Substitutions in a nanobody against a Janibacter anti-sigma factor antagonist

A helical leucine, contacted by three binder side chains in the starting model, distinguished the binding site on the target, an anti-sigma factor antagonist from Janibacter. The rest of the site combined valines and glycines with several lysines and arginines. All structures and binding outcomes described here were computed, and none was measured.

Target sequence: MALTISTSNSNGAVVVHCTGEIDVSTASQLRDAVQQVILGGSRSVAIDMTGVSFMDSTGLGVVVGRLKTLRREGGTLTIAATAERVRRVFEITGLDKVFVLYRDPADAARAAAETTG

Starting nanobody (VHH) sequence: QWQLVESGGGLVQAGGSLRLSCTASGFGPDIFYIGWYRQTAGNEREWVAFIIDNGNINYADSVKGRFTISRDNAKNTVYLQMNSLKPEDTAVYYCAALEVTNDILPMYWGQGTPVTVSS

Residues were numbered sequentially along each chain, not by an antibody scheme. Each candidate carried substitutions in the binder and was compared with its parent, the working design, meaning the best sequence up to that point.

1. F50D replaced a CDR2 phenylalanine that lay against target K97 and V98. Its predicted effect was to reduce binding, and F50 was kept. The variant could not be placed reliably on the target, but a short, charged side chain was probably a poor substitute for a ring covering valine and the aliphatic part of lysine.

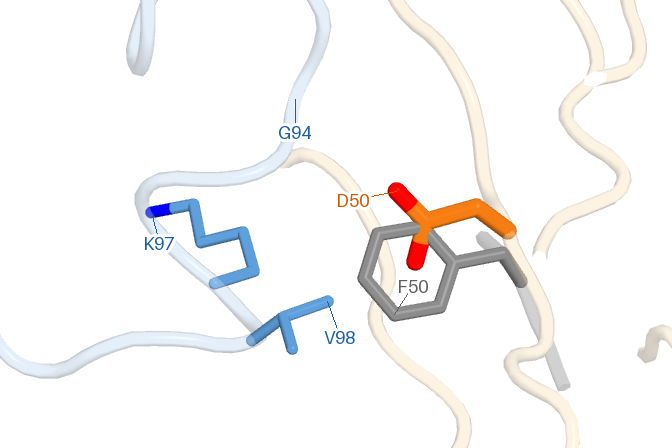
F50D near target G94, K97 and V98, with the old side chain in gray, the new one in orange and target residues in blue. These views use one predicted model apiece and draw its polar contacts as dashes; the text counts only contacts that most of the models share.

2. V100I added one carbon to a CDR3 valine that touched target V64. The variant showed essentially unchanged predicted binding and was not adopted. Isoleucine reached target K68 as well as V64, so there appeared to be room for the extra carbon but little benefit from it.

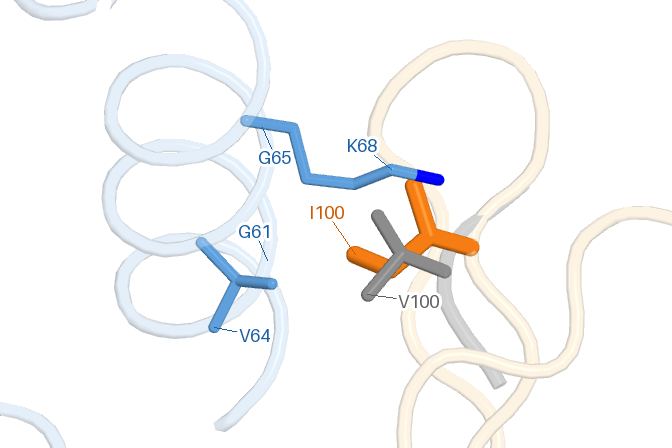
V100I near target G61, V64, G65 and K68.

3. F32I/D103W altered two loops. In CDR1, F32 had contacted target V64, L67, K68, R71, L95 and V98, while D103 in CDR3 had rested on target G61 and V62 and formed a salt bridge with R66. The modelled interface was far worse than that of the working design, which stood. No dependable bound arrangement emerged. Losing either the broad aromatic contact or the charge pair could have been responsible.

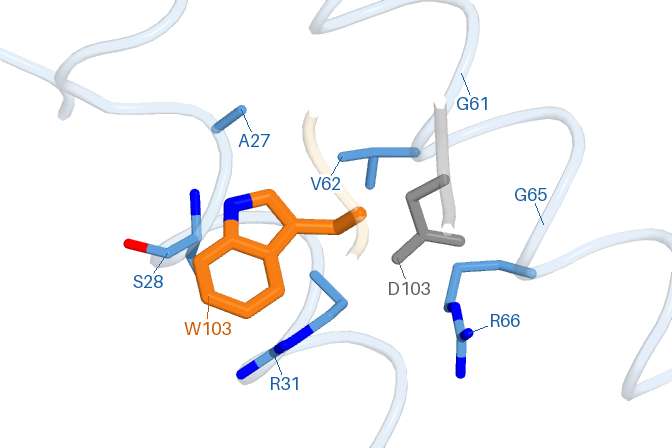
D103W with surrounding target residues, including R31, G61, V62 and R66.

4. L98M exchanged a CDR3 leucine that touched target L95. With this substitution, the binder's predicted hold tightened greatly, and the candidate became the working design. M98 contacted both T93 and L95 of the target, and binder framework residue W47 gained contact with target T93 and a hydrogen bond to the E91 backbone. The flexible, unbranched methionine may have fitted this surface more closely and let the neighbouring framework settle against it.

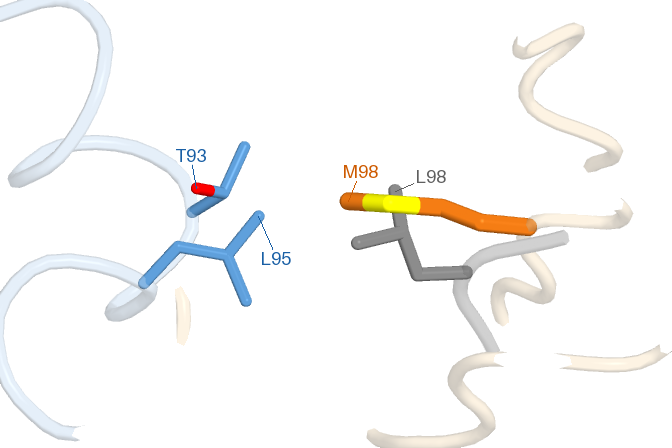
L98M beside target T93 and L95.

5. D30S/P106T changed a CDR1 aspartate that only grazed target K68 in the working design and a CDR3 proline with no persistent target contact. The computed effect was a large improvement in binding, and both substitutions were carried forward. S30 still only grazed K68, and T106 made no lasting contact, so their own contacts did not explain the gain. Among other shifts, the backbone of binder V100 gained a hydrogen bond to target K68, and that of binder D103 bonded to the target V62 backbone, while a few packing contacts disappeared. The loops may have reseated, although neither substitution could be credited alone.

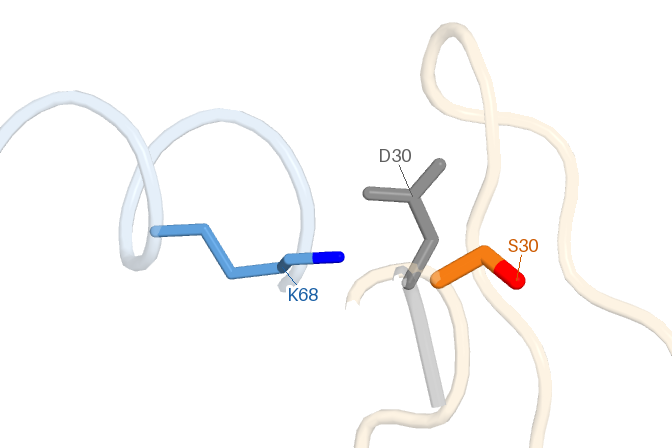
D30S beside target K68.

6. D103R/L105I replaced two CDR3 residues. D103 had contacted target R31, V62 and G65 and paired with R66, and L105 had covered target L60 and G61. The variant showed much poorer predicted binding and was set aside. I105 kept the leucine's contacts, whereas R103 lost the salt bridge and the backbone bond to target V62 and brought a positive charge close to target R31. Charge reversal was the likelier cause, though it was not tested separately.

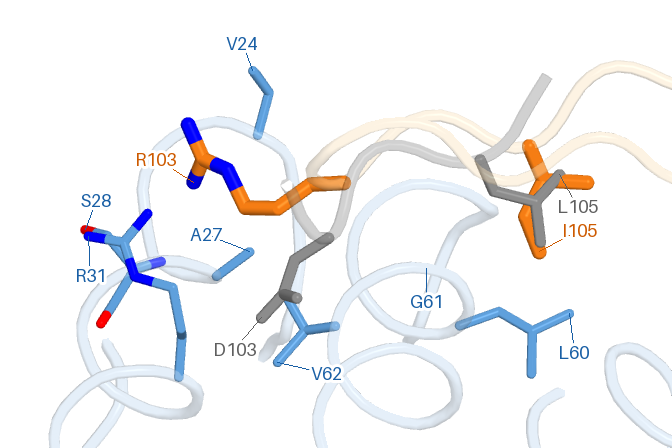
D103R/L105I with nearby target residues, including R31, L60, G61 and V62.

7. P29W replaced a CDR1 proline whose backbone accepted a hydrogen bond from target K68. The modelled interface was about equal to that of the working design, and P29 stayed. W29 made no persistent contact, suggesting that the hydrogen bond mattered little and that the large ring found nothing to cover.

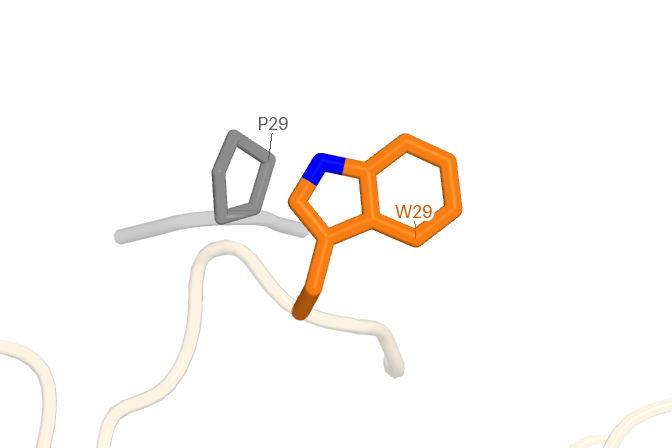
P29W, with no target residue close enough to be drawn.

8. M98F put an aromatic ring in place of the methionine touching target T93 and L95. The predicted hold on the target loosened, and M98 was retained. F98 touched T93 but not L95, binder F32 lost target L67 and V98, and the backbone bond from binder V100 to target K68 disappeared. A rigid ring probably could not follow the surface as methionine had.

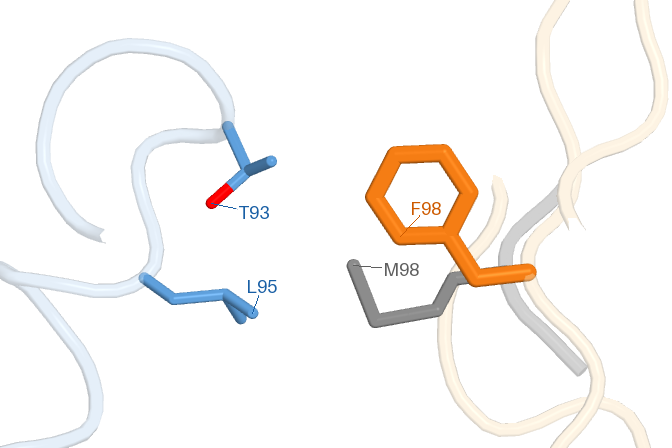
M98F beside target T93 and L95.

9. Y33T/M98W changed the same methionine together with a CDR1 tyrosine that hydrogen-bonded to the target T93 backbone and leaned on L95. The predicted effect was to reduce binding sharply, and neither substitution was kept. T33 had no lasting contact and W98 touched only T93, although binder Y37 gained a bond to the T93 backbone. The withdrawal of both positions from target L95 plausibly contributed to the decline.

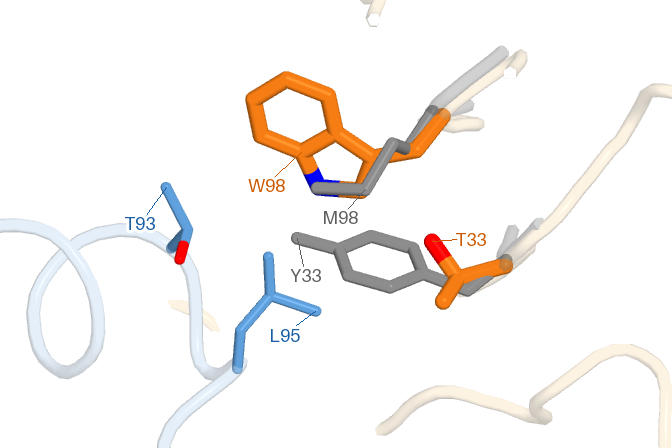
Y33T/M98W beside target T93 and L95.

10. V100L replaced the valine that contacted target V64 and bonded through its backbone to K68. The variant showed poorer computed binding and was dropped. L100 touched target G61, V64 and K68, and new salt bridges formed elsewhere, but the backbone hydrogen bonds at binder positions 100 and 103 were lost. Since isoleucine had been tolerated in an earlier working design, branching at the beta carbon may have helped to shape this loop.

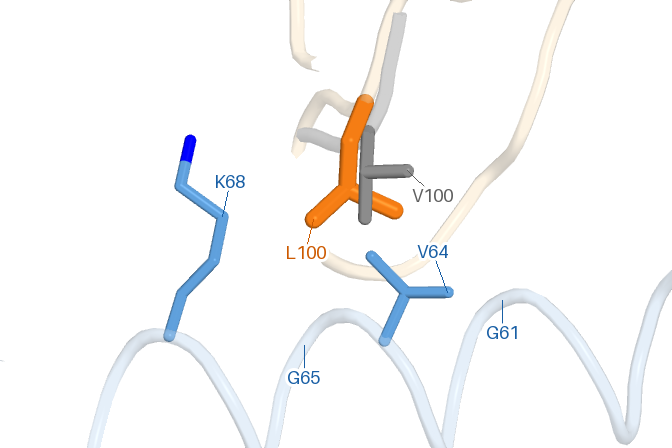
V100L near target G61, V64, G65 and K68.

11. F32Y/D103L added a hydroxyl to the ring spanning target V64, L67, K68, L95 and V98, and removed the carboxylate paired with target R66. The predicted interface fell far below that of the working design, which was unchanged. Y32 no longer reached L67 or V98, and L103 lay against target A27, S28 and R31, away from V62 and R66. A polar group on a hydrophobic patch and a nonpolar group between arginines could each have been costly.

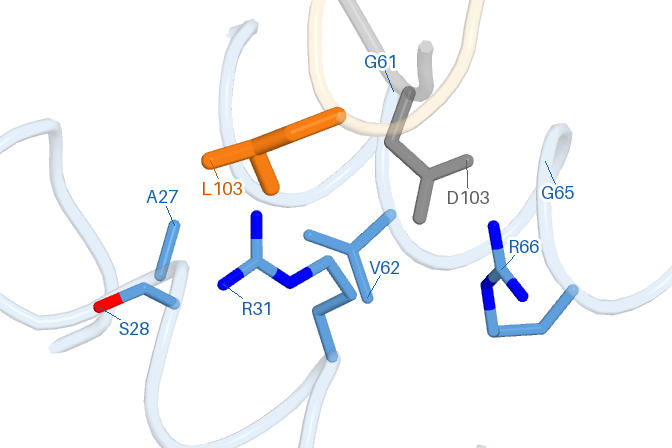
D103L with surrounding target residues, including A27, S28, R31 and R66.

12. N102D placed a negative charge at a CDR3 position with no stable target contact. The binder's modelled hold was essentially unchanged, and N102 remained. D102 also found no partner, suggesting that extra negative charge alone offered little at this position.

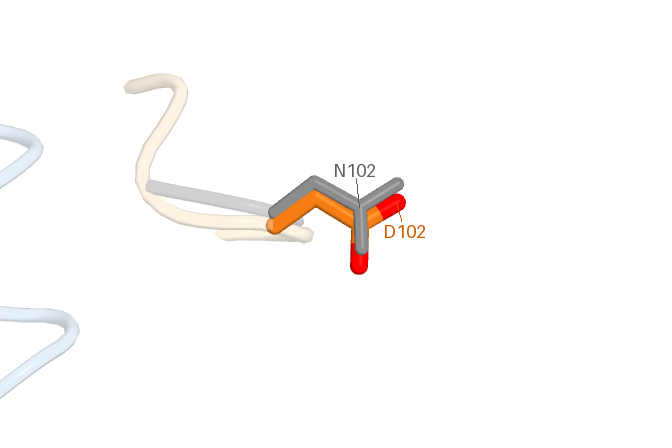
N102D, with no target residue near enough to be shown.

13. D53W/L105I replaced a CDR2 aspartate paired with target R71 and the leucine lying on target L60 and G61. The computed effect was a large reduction in binding, and the candidate was discarded. W53 lay against target K68 and R71 without a salt bridge, I105 kept both contacts, and CDR3 lost its backbone bonds to target K68 and V62. The missing charge pair was a plausible cause, but a contribution from L105I could not be excluded.

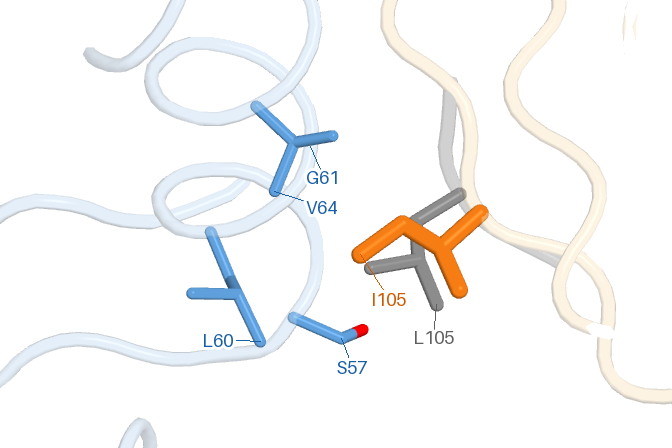
L105I near target S57, L60, G61 and V64.

14. Y33F removed only the hydroxyl from the tyrosine that bonded to the target T93 backbone and contacted L95. The variant showed poorer predicted binding, so Y33 was kept. F33 made only marginal contact with either residue, and binder M98 lost T93. The hydroxyl probably anchored the ring, and a new bond from binder Y37 to the same target backbone apparently did not compensate.

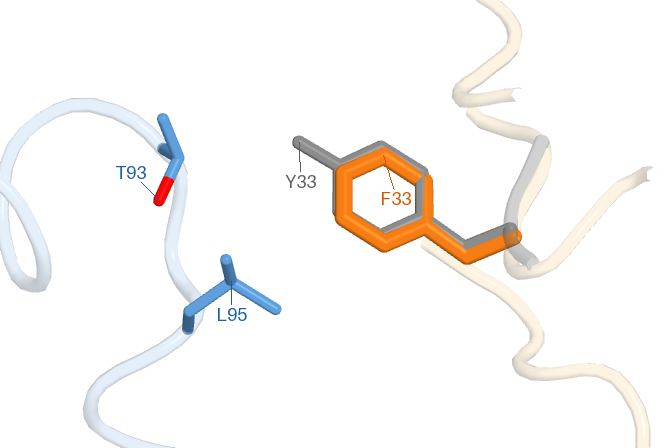
Y33F beside target T93 and L95.

15. G28S/P29D changed a CDR1 glycine with no lasting contact and the proline whose backbone bonded to target K68. The modelled interface was comparable to that of the working design, and the pair was not adopted. S28 stayed clear of the target and D29 merely brushed K68, while binder D61 gained a salt bridge with target K97. As with P29W, this part of the loop appeared tolerant of change.

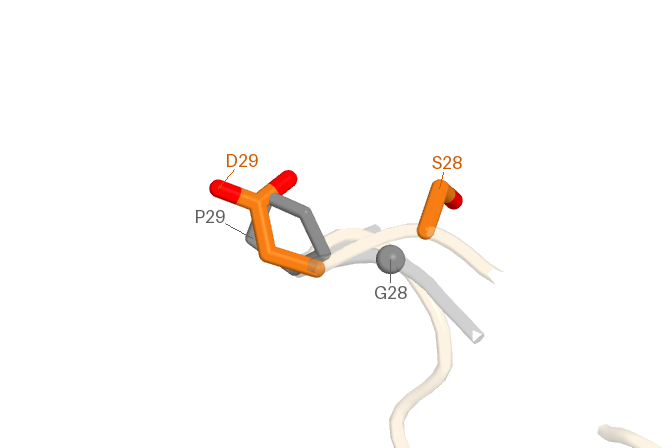
G28S/P29D, with no target residue close enough to be drawn.

16. N58Y/T101D replaced a CDR2 asparagine that touched target K97 and a CDR3 threonine with no persistent contact. The predicted hold tightened, and both substitutions entered the working design. Y58 covered target K97 and V98 and binder D61 paired with K97, although binder F32 lost V98. D101 made no lasting contact, so broader packing by the tyrosine was the more apparent explanation, but no candidate separated the two.

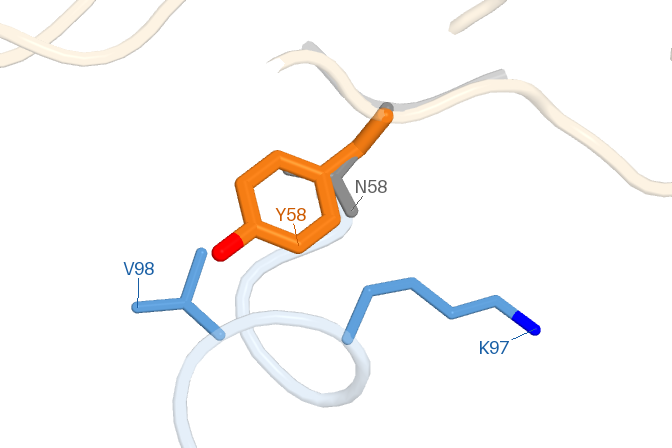
N58Y beside target K97 and V98.

17. I57K introduced a positive charge at a CDR2 position that made no stable contact with the target. It did essentially nothing to predicted binding and was not retained. K57 likewise engaged nothing, probably because this side chain lay outside the interface.

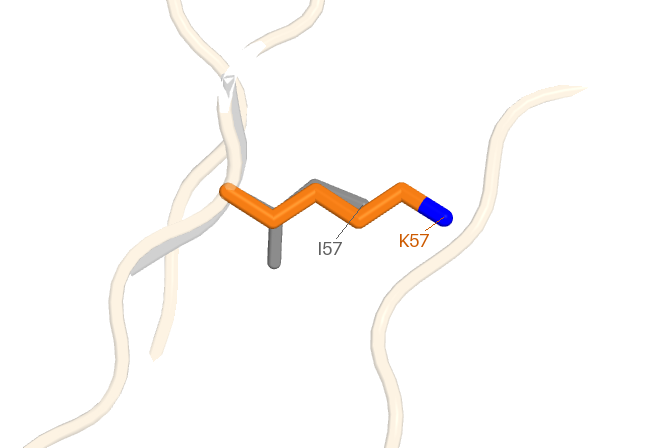
I57K, with no target residue near enough to be shown.

18. Y33W/D53W replaced both the tyrosine engaging target T93 and L95 and the aspartate paired with target R71. The variant showed far poorer predicted binding, and the working design stood. W33 only skimmed T93, and W53 touched R71 without pairing charges. Binder W47 also lost target E91 and T93, and binder D61 lost its salt bridge. The two bulky rings removed specific polar interactions and may have displaced the framework, but their separate effects were unresolved.

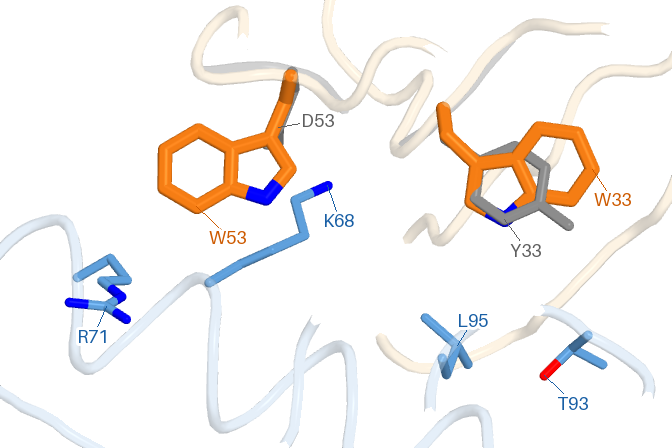
Y33W/D53W near target K68, R71, T93 and L95.

The best design overall was candidate 16, which carried D30S/N58Y/L98M/T101D/P106T. Its predicted binding was far better than that of the starting nanobody, and its interface was modelled with confidence.

Final sequence: QWQLVESGGGLVQAGGSLRLSCTASGFGPSIFYIGWYRQTAGNEREWVAFIIDNGNIYYADSVKGRFTISRDNAKNTVYLQMNSLKPEDTAVYYCAAMEVDNDILTMYWGQGTPVTVSS

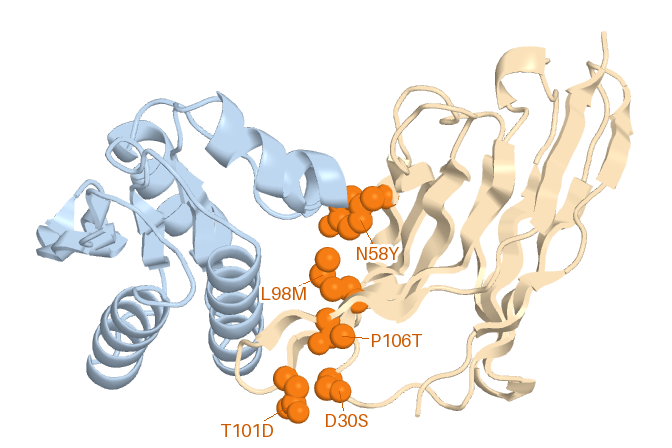
The whole final complex, with the target in pale blue, the binder in pale orange and the side chains that differ from the start as orange spheres.

Taken together, the predictions favored a binder that enclosed target L95 with phenylalanine at position 32, tyrosine at 33 and methionine at 98. Single substitutions supported the tyrosine's hydroxyl, which bonded to the target T93 backbone, and a flexible chain at 98 over a branched or aromatic one. Binder aromatics W47, F50 and Y58 covered the adjoining target surface from T93 to V98. Along the target helix from L60 to K68, the preferred binder had a beta-branched residue at 100, whose backbone bonded to K68, and retained leucine at 105. Binder aspartates 53, 61 and 103 paired with target R71, K97 and R66, respectively. The models also favored D30S/P106T and N58Y/T101D, each tested only as a pair.

The predictions argued against aspartate at binder position 50, leucine at 100, rings at 98 and loss of the hydroxyl at 33. Every candidate that replaced binder F32, D53, D103 or L105 fared far worse, although each carried two substitutions. The changes tried at binder positions 28, 29, 57 and 102 made little difference. Overall, the models favored closely fitting side chains and charges with a specific partner over added bulk or charge alone.